The target was the SH2 domain of zebrafish (Danio rerio) phosphatidylinositol 3,4,5-trisphosphate 5-phosphatase 2B. Its site consisted of an exposed strand edge, with an arginine- and serine-lined pocket on one side and largely uncharged loops on the other.

Target sequence: WYHRDISRVRAEELLAHAGIDGSFLVRDSESVPGAYALCLLFQRHVHTYRILPDADGLLAVQATQGVQVNCFRTLGDLVLGYQNPNKGLVAPLLYPV

Starting design, an 89-residue minibinder: SIRRIRRRILRKVEDIIRDRDGRIMHIFLPELNMSERDLERLKRRIERILRRLNAYDVEIKYELKRVGNRTELNITIYFLTDEELRRRQ

Modelled complex:
Amino acid sequence: WYHRDISRVRAEELLAHAGIDGSFLVRDSESVPGAYALCLLFQRHVHTYRILPDADGLLAVQATQGVQVNCFRTLGDLVLGYQNPNKGLVAPLLYPV
Amino acid sequence: SIRRIRRRILRKVEDIIRDRDGRIMHIFLPELNMSERDLERLKRRIERILRRLNAYDVEIKYELKRVGNRTELNITIYFLTDEELRRRQ
Repeated sequence: WYHRDISRVRAEELLAHAGIDGSFLVRDSESVPGAYALCLLFQRHVHTYRILPDADGLLAVQATQGVQVNCFRTLGDLVLGYQNPNKGLVAPLLYPV
Repeated sequence: SIRRIRRRILRKVEDIIRDRDGRIMHIFLPELNMSERDLERLKRRIERILRRLNAYDVEIKYELKRVGNRTELNITIYFLTDEELRRRQ
């Protein structure tokens, strides 16, 4: 599910071909070195969440500071953490692409 | 504070609009103490950013909901295609 060298457009094509809500992948950000993009298919649209390292190197979806933050040591732990519904994504991460 | 959280949200929105790392981008903010008035202030500030960046192809939706005694805010940023822009005219 981690695609280091894939473009945004190609990732969206892969998810559209999978066609199943909860299909997901993670890629490198095209614009921000060291950031990732979590791409999630839901209701025929690809939803994208930026993953950023914080000051301690922990990974978070949209680094929500000053409130409760779900941080993970690795992309793998982040994906496992978002497999449950109602974690703030439009769908749980069900089907790695 | 709400003012510091608002500044962070505005910075994230601006970065997303400049970077365009996806067709539909999300900012999810759990466990806030944000009122509807606070949200209206945020919306006005975001509209100023859209004008400054000349981001005519951006649509933004907001969902503020109560969870217990706190609030959650989801901001969804859509980058409209040429076809979608035509349908709005």

Nothing was tested at the bench, so all structures and effects on binding are computed predictions.

In the starting model, binder Ile24 and His26 formed backbone hydrogen bonds with target Thr48, pairing the binder's first strand with the target's. In the preceding binder loop, Asp19 and Asp21 formed salt bridges with target Arg50. The binder's first helix and the far end of its strand met the target loop around Thr64. Each round was built on, and compared with, the template, meaning the best design up to that point.

## Round 1: positions 15 and 23

Changing binder Asp15 to Leu and Arg23 to Val was predicted to be strongly deleterious. Asp15, in the first helix, had only grazed target Arg50, and the loop residue Arg23 had grazed target Glu12. The variant could not be placed reliably on the target. Both changes removed a charge near an opposite one, which may have mattered, but their effects were not separated.

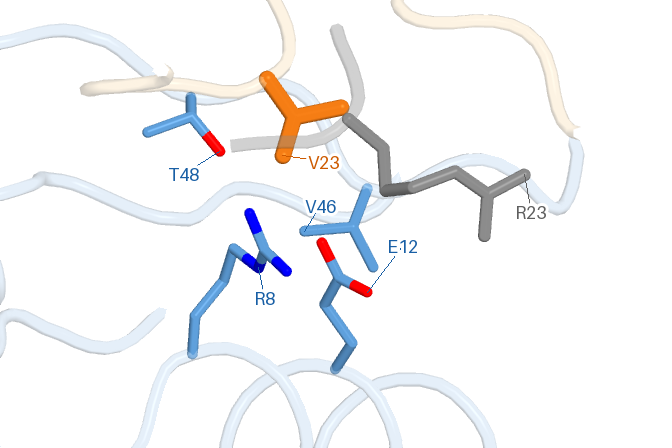
Binder Arg23 to Val, laid onto the template's pose, with the old side chain gray, the new one orange and target Arg8, Glu12, Val46 and Thr48 blue. Throughout, dashed lines are the polar contacts of just the one model drawn; the text follows the consensus of the predictions, so the two can differ.

## Round 2: position 23

On its own, binder Arg23 to Asn underperformed the template in silico, and no dependable binding mode emerged. Asparagine is polar but shorter than arginine and uncharged, so it may have suited the surroundings of target Glu12 less well. The original contact was too faint to explain much.

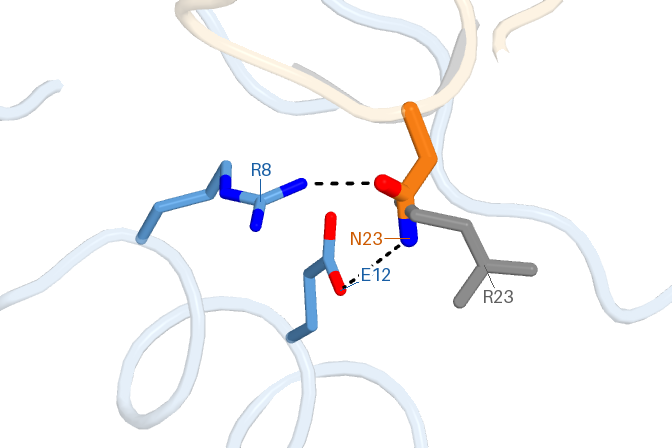
Binder Arg23 to Asn beside target Arg8 and Glu12.

## Round 3: position 24

Binder Ile24 to Leu was predicted to be highly deleterious. Isoleucine had rested against target His45 and His47 while its backbone paired with target Thr48; with leucine, the placement became uncertain. The two side chains are isomers, but isoleucine branches next to the backbone and favors strands, so both shape and strand preference may have counted.

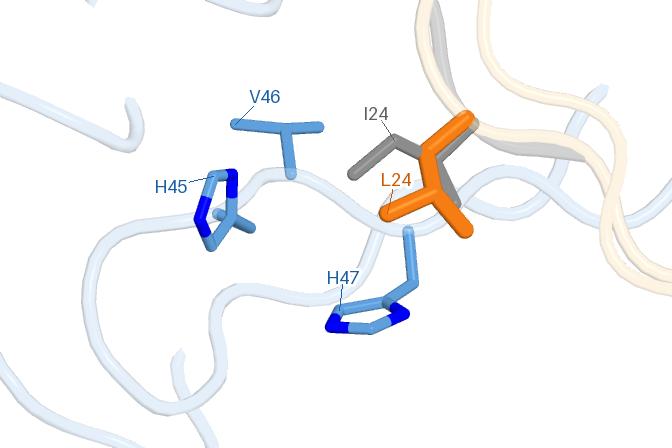
Binder Ile24 to Leu against target His45, Val46 and His47.

## Round 4: position 29

The variant with binder Leu29 to Asp underperformed by a wide margin in silico. Leucine, at the end of the first strand, had lain against target Thr64, and the variant gave no convincing complex. A short, charged side chain probably covered that surface poorly and was costly to withdraw from water.

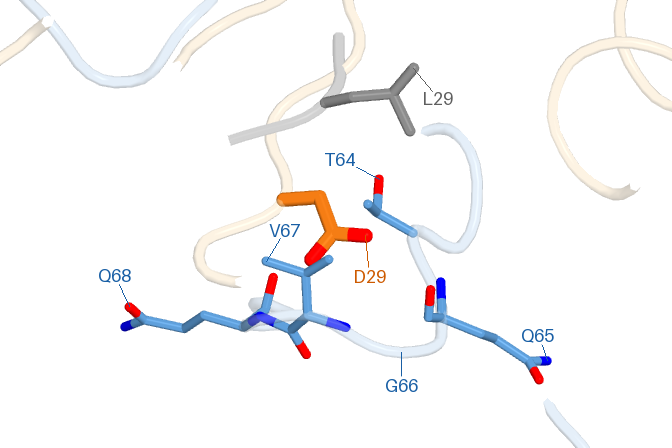
Binder Leu29 to Asp, laid onto the template's pose, near target Thr64, Gln65, Val67 and Gln68.

## Round 5: positions 8 and 23

Together, binder Arg8 to Leu and Arg23 to His were predicted to be neutral, and neither was kept. Helix position 8 traded target Gln65 for Thr64, while His23 made only glancing contact with target Arg8 and Glu12. Binder Asp21 switched its salt bridge from target Arg50 to Arg27 and lost its hydrogen bond to target Ser31, and binder Glu31 picked up target Val69. Gains and losses appeared to cancel.

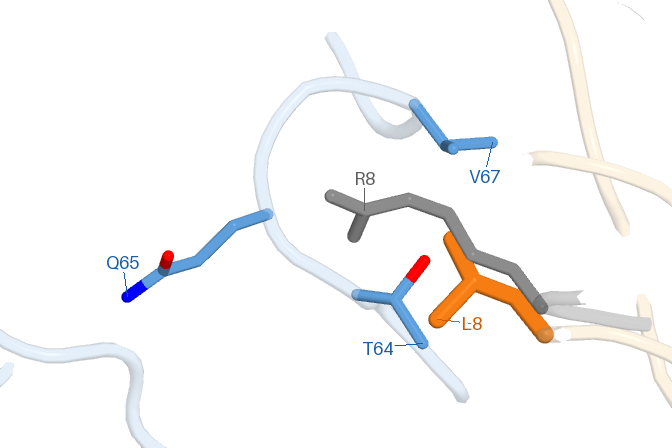
Binder Arg8 to Leu near target Thr64, Gln65 and Val67.

## Round 6: positions 12 and 21

Binder Lys12 to Thr with Asp21 to Tyr underperformed in silico. Lys12 had hydrogen-bonded from the helix to the backbone of target Ala63, and Asp21 had engaged target Arg27, Ser29, Ser31 and Arg50. The variant had no well-defined position. A bulky neutral ring seemed a poor substitute for a carboxylate in that basic pocket, though shortening residue 12 could also have contributed.

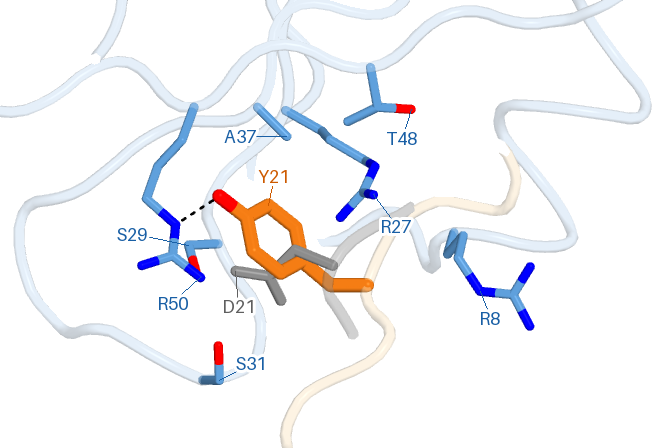
Binder Asp21 to Tyr among target Arg8, Arg27, Ser29, Ser31 and Arg50.

## Round 7: positions 24 and 25

Changing binder Ile24 to Tyr and Met25 to Tyr was predicted to be severely deleterious. These strand residues had covered target His45 and His47, and target Thr48, respectively. No reliable complex was obtained, perhaps because the large rings obstructed the close approach that backbone pairing requires.

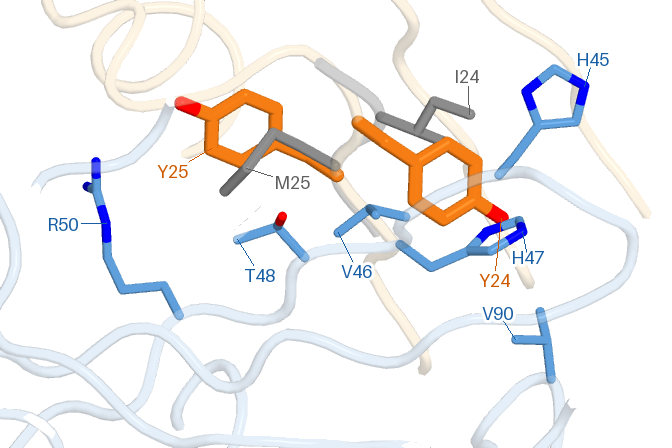
Binder Ile24 to Tyr and Met25 to Tyr, laid onto the template's pose, beside target His45, His47, Thr48 and Arg50.

## Round 8: position 27

Binder Ile27 to Leu outperformed the starting design in silico and was carried forward in the new template. This strand position only brushed target Gln62, both before and after, so the contacts did not explain the gain. The same swap had been very costly at position 24, which showed how much a conservative change can depend on its setting.

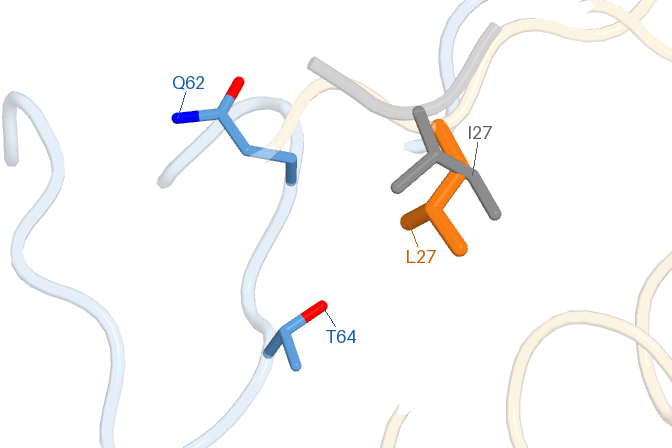
Binder Ile27 to Leu near target Gln62 and Thr64.

## Round 9: position 30

Binder Pro30 to Arg was predicted to be deleterious. In this template the proline, just past the strand, sat against target Val69, whereas arginine merely skimmed target Gln65 and Asn70. Binder Arg8 also lost its packing and hydrogen bond with target Gln65. Binder Asp21 was no longer close to the like charge of target Glu30, but that apparently did not make up for losing a compact, rigid nonpolar contact.

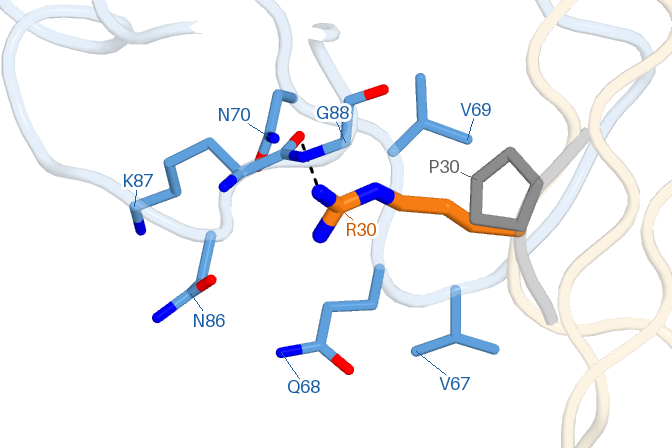
Binder Pro30 to Arg near target Val67, Gln68, Val69 and Asn70.

## Round 10: position 25

Made alone, binder Met25 to Tyr greatly underperformed in silico. Methionine had lain across target Thr48, and the tyrosine variant found no settled placement. This part of round 7 was therefore damaging even with binder Ile24 intact. A slim, flexible chain probably fitted over the target strand where a rigid ring could not.

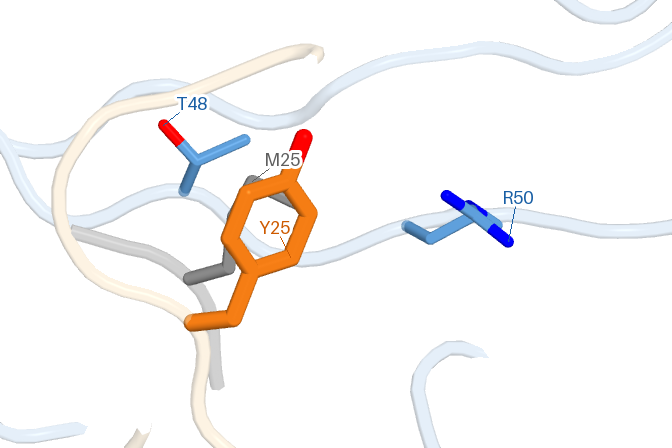
Binder Met25 to Tyr beside target Thr48 and Arg50.

## Round 11: positions 25 and 27

The combination of binder Met25 to Glu and Leu27 to Glu was predicted to be strongly deleterious. The old side chains had met target Thr48 and, faintly, Gln62; the new ones left the complex poorly defined. Although target Arg50 lay nearby, any attraction to it may have been outweighed by the cost of partly burying carboxylates along the paired strand.

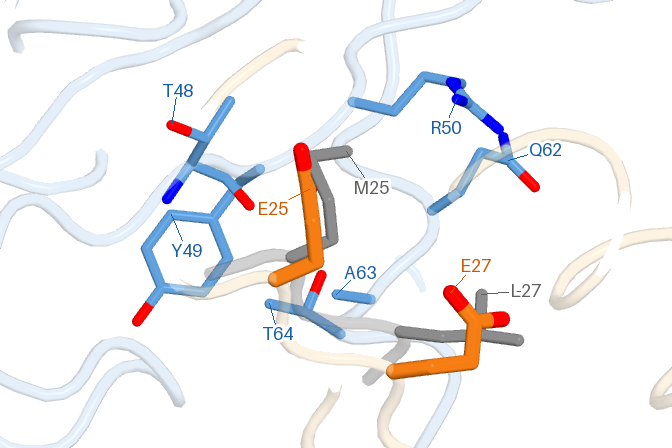
Binder Met25 to Glu and Leu27 to Glu near target Thr48, Tyr49, Arg50 and Gln62.

## Round 12: positions 19 and 26

With binder Asp19 to Thr and His26 to Met, the design underperformed heavily in silico. Thr19 stayed against target Ser31 but offered target Arg50 a hydrogen bond in place of a salt bridge. Met26 kept the backbone pairing and touched target Tyr49 and Val90, but lacked histidine's packing and hydrogen bond with target His47.

The binder also moved: its Asp21 lost bonds to target Ser31 and Arg50, and its Arg8 lost the hydrogen bond to target Gln65. These polar losses were a likely cause, though neither change could be singled out.

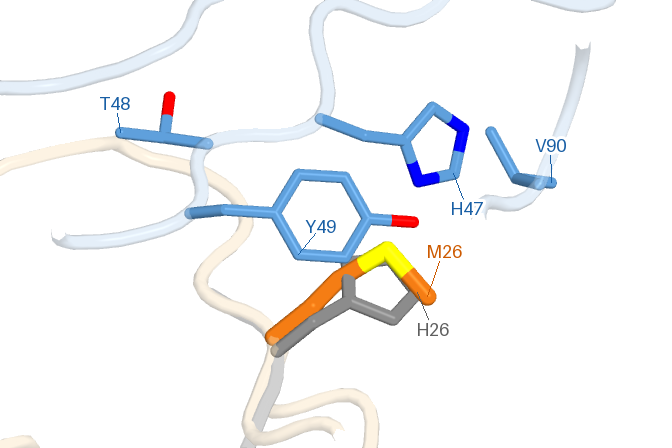
Binder His26 to Met among target His47, Thr48, Tyr49 and Val90.

## Round 13: positions 20 and 29

Binder Arg20 to Trp and Leu29 to Tyr were jointly predicted to be beneficial, and both entered the template. The loop arginine had hardly reached target Arg8, whereas tryptophan packed against it and made backbone hydrogen bonds with target Arg8 and Ser31. Tyr29 preserved the packing on target Thr64 and added a hydrogen bond to it.

Nearby, binder Asp19 exchanged its salt bridge for hydrogen bonds with target Ser31 and Arg50, and binder Arg23 lost a backbone hydrogen bond to target Glu12. An aromatic face plausibly suited the target arginine better than another positive charge, and tyrosine could match both the methyl and hydroxyl of threonine. Either change, or both, could have produced the gain.

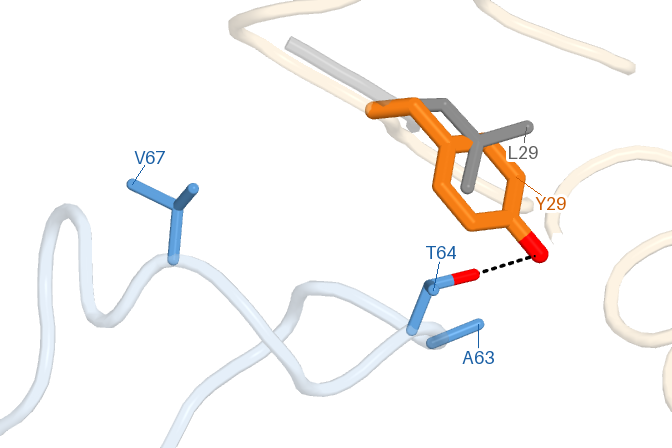
Binder Leu29 to Tyr beside target Ala63, Thr64 and Val67.

## Round 14: positions 8 and 22

Binder Arg8 to Ser plus Gly22 to Asn underperformed drastically in silico, leaving no trustworthy arrangement of the chains. The helix arginine had leaned on target Gln65, and the loop glycine had sat just within reach of target Arg8, Glu12 and Thr48. Since round 5 had tolerated replacing binder Arg8, the glycine was the likelier source of trouble: the loop may have needed its small size or backbone freedom.

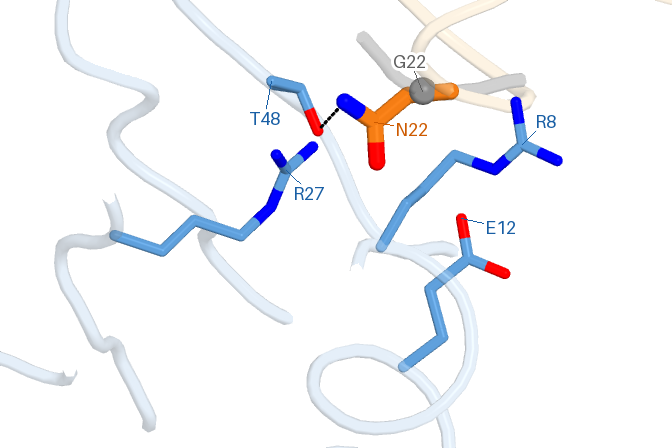
Binder Gly22 to Asn among target Arg8, Glu12, Arg27 and Thr48.

## Round 15: positions 27 and 28

Changing binder Leu27 to Val and Phe28 to Leu was predicted to be neutral, so the template stood. Position 27 had no consistent target contact in either model. Phe28 had rested on target Gly88, while Leu28 lay against target Gln62 and paired its backbone with that of target Ala63. One set of strand contacts seemed to substitute for the other.

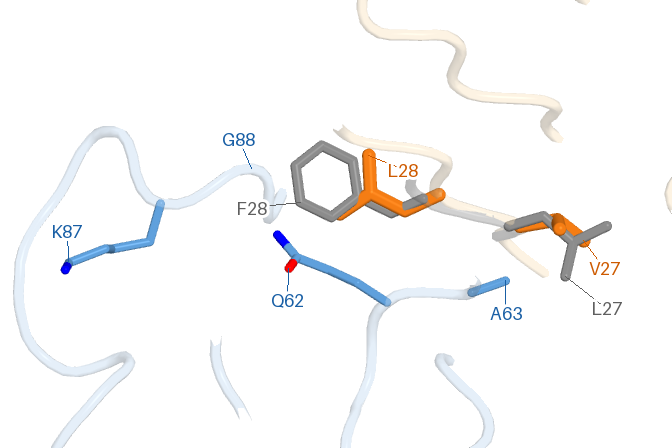
Binder Leu27 to Val and Phe28 to Leu near target Gln62, Ala63, Lys87 and Gly88.

## Round 16: positions 8 and 12

Binder Arg8 to Glu with Lys12 to Asn outperformed the template in silico, and both changes were kept. Glu8 gave up the contact with target Gln65, and position 12 went from grazing target Leu52 and Ala63 to grazing Gln62. Binder Asp21 also lost a salt bridge with target Arg27. These contacts did not account for the improvement; reducing the positive charge of a very basic helix was one possible reason.

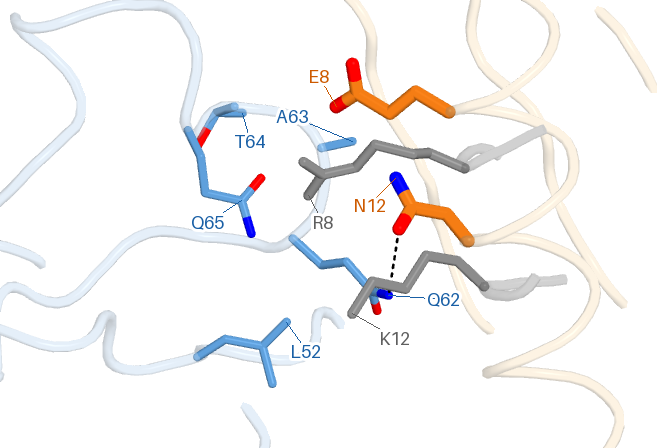
Binder Arg8 to Glu and Lys12 to Asn near target Leu52, Gln62, Ala63 and Gln65.

## Round 17: positions 16 and 26

A strongly deleterious effect was predicted for binder Ile16 to Val with His26 to Asn. Helix position 16 remained in marginal contact with target Arg50 and Gln62, and Asn26 reproduced histidine's interactions with target His47, Thr48 and Tyr49. Even so, the binder shifted and its Asp21 came away from target Ala37. The smaller side chains may have seated it less well, but the local contacts did not explain so large a loss.

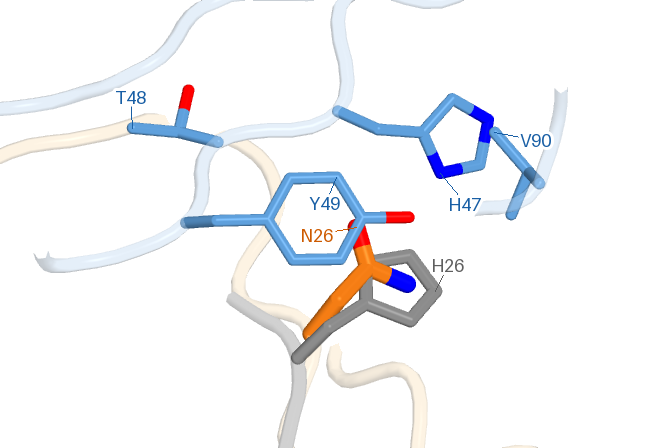
Binder His26 to Asn beside target His47, Thr48, Tyr49 and Val90.

## Round 18: positions 19 and 21

Binder Asp19 to Lys and Asp21 to His together underperformed sharply in silico. Asp21 had nestled against target Ser29 and Ala37, with a salt bridge to target Arg50 and hydrogen bonds to target Arg27, Ser29 and the backbone of Glu30 and Ser31. His21 managed only a slight touch on target Arg8.

Position 19 lost its packing on target Ser31, and its backbone hydrogen bond moved from target Arg50 to Ser31. The binder was displaced, and its Trp20 lost the backbone bond to that serine. Removing both acids and adding a lysine probably left the loop mismatched with the basic pocket.

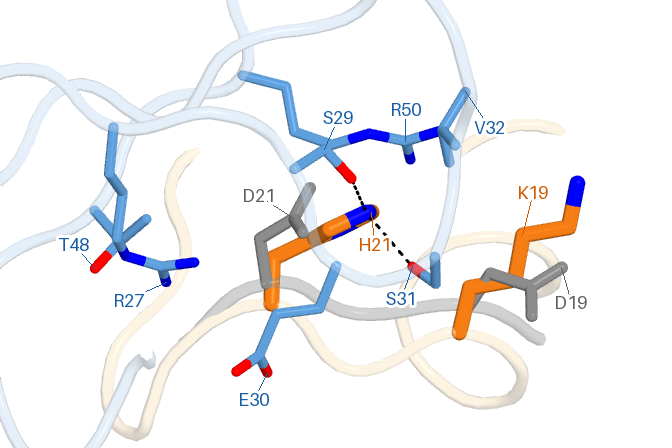
Binder Asp19 to Lys and Asp21 to His among target Arg27, Ser29, Glu30, Ser31 and Arg50.

## The best design and what the predictions favored

The best design overall came from round 16 and far outperformed the start in silico, with a confidently modelled interface. It carried Arg8 to Glu, Lys12 to Asn, Arg20 to Trp, Ile27 to Leu and Leu29 to Tyr.

Final sequence: SIRRIRREILRNVEDIIRDWDGRIMHLFYPELNMSERDLERLKRRIERILRRLNAYDVEIKYELKRVGNRTELNITIYFLTDEELRRRQ

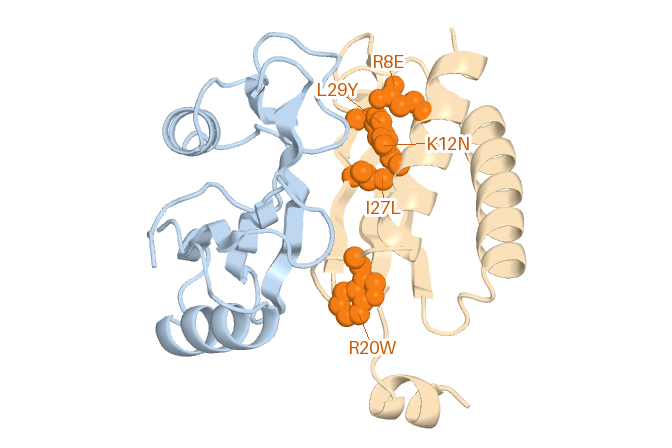
The whole final complex, with the target pale blue, the binder pale orange and the side chains that differ from the start as orange spheres.

The modelled interface rested on binder positions 19 to 29. In the loop, the predictions favored a small acid at 21 for the target's arginine and serine pocket, with Asp19, an aromatic residue at 20 against target Arg8, and Gly22. Each of these was varied only alongside another change. At binder position 23, arginine did better than asparagine, and histidine was tolerated in one pairing.

Along the binder strand, they favored backbone pairing with target Thr48, supported by branched Ile24, flexible nonpolar Met25, and His26 against target His47 and Tyr49. Leucine was preferred to isoleucine at 27, and phenylalanine or leucine appeared acceptable at 28. Position 29 suited a large uncharged residue, with tyrosine lying against target Ala63 in the final model. The binder helix fared best with the less basic pair Glu8 and Asn12.

The predictions argued against leucine at binder position 24, tyrosine at 25, aspartate at 29, paired glutamates at 25 and 27, and arginine in place of Pro30. They also disfavored every combination that replaced binder Asp19, Asp21, Gly22 or His26.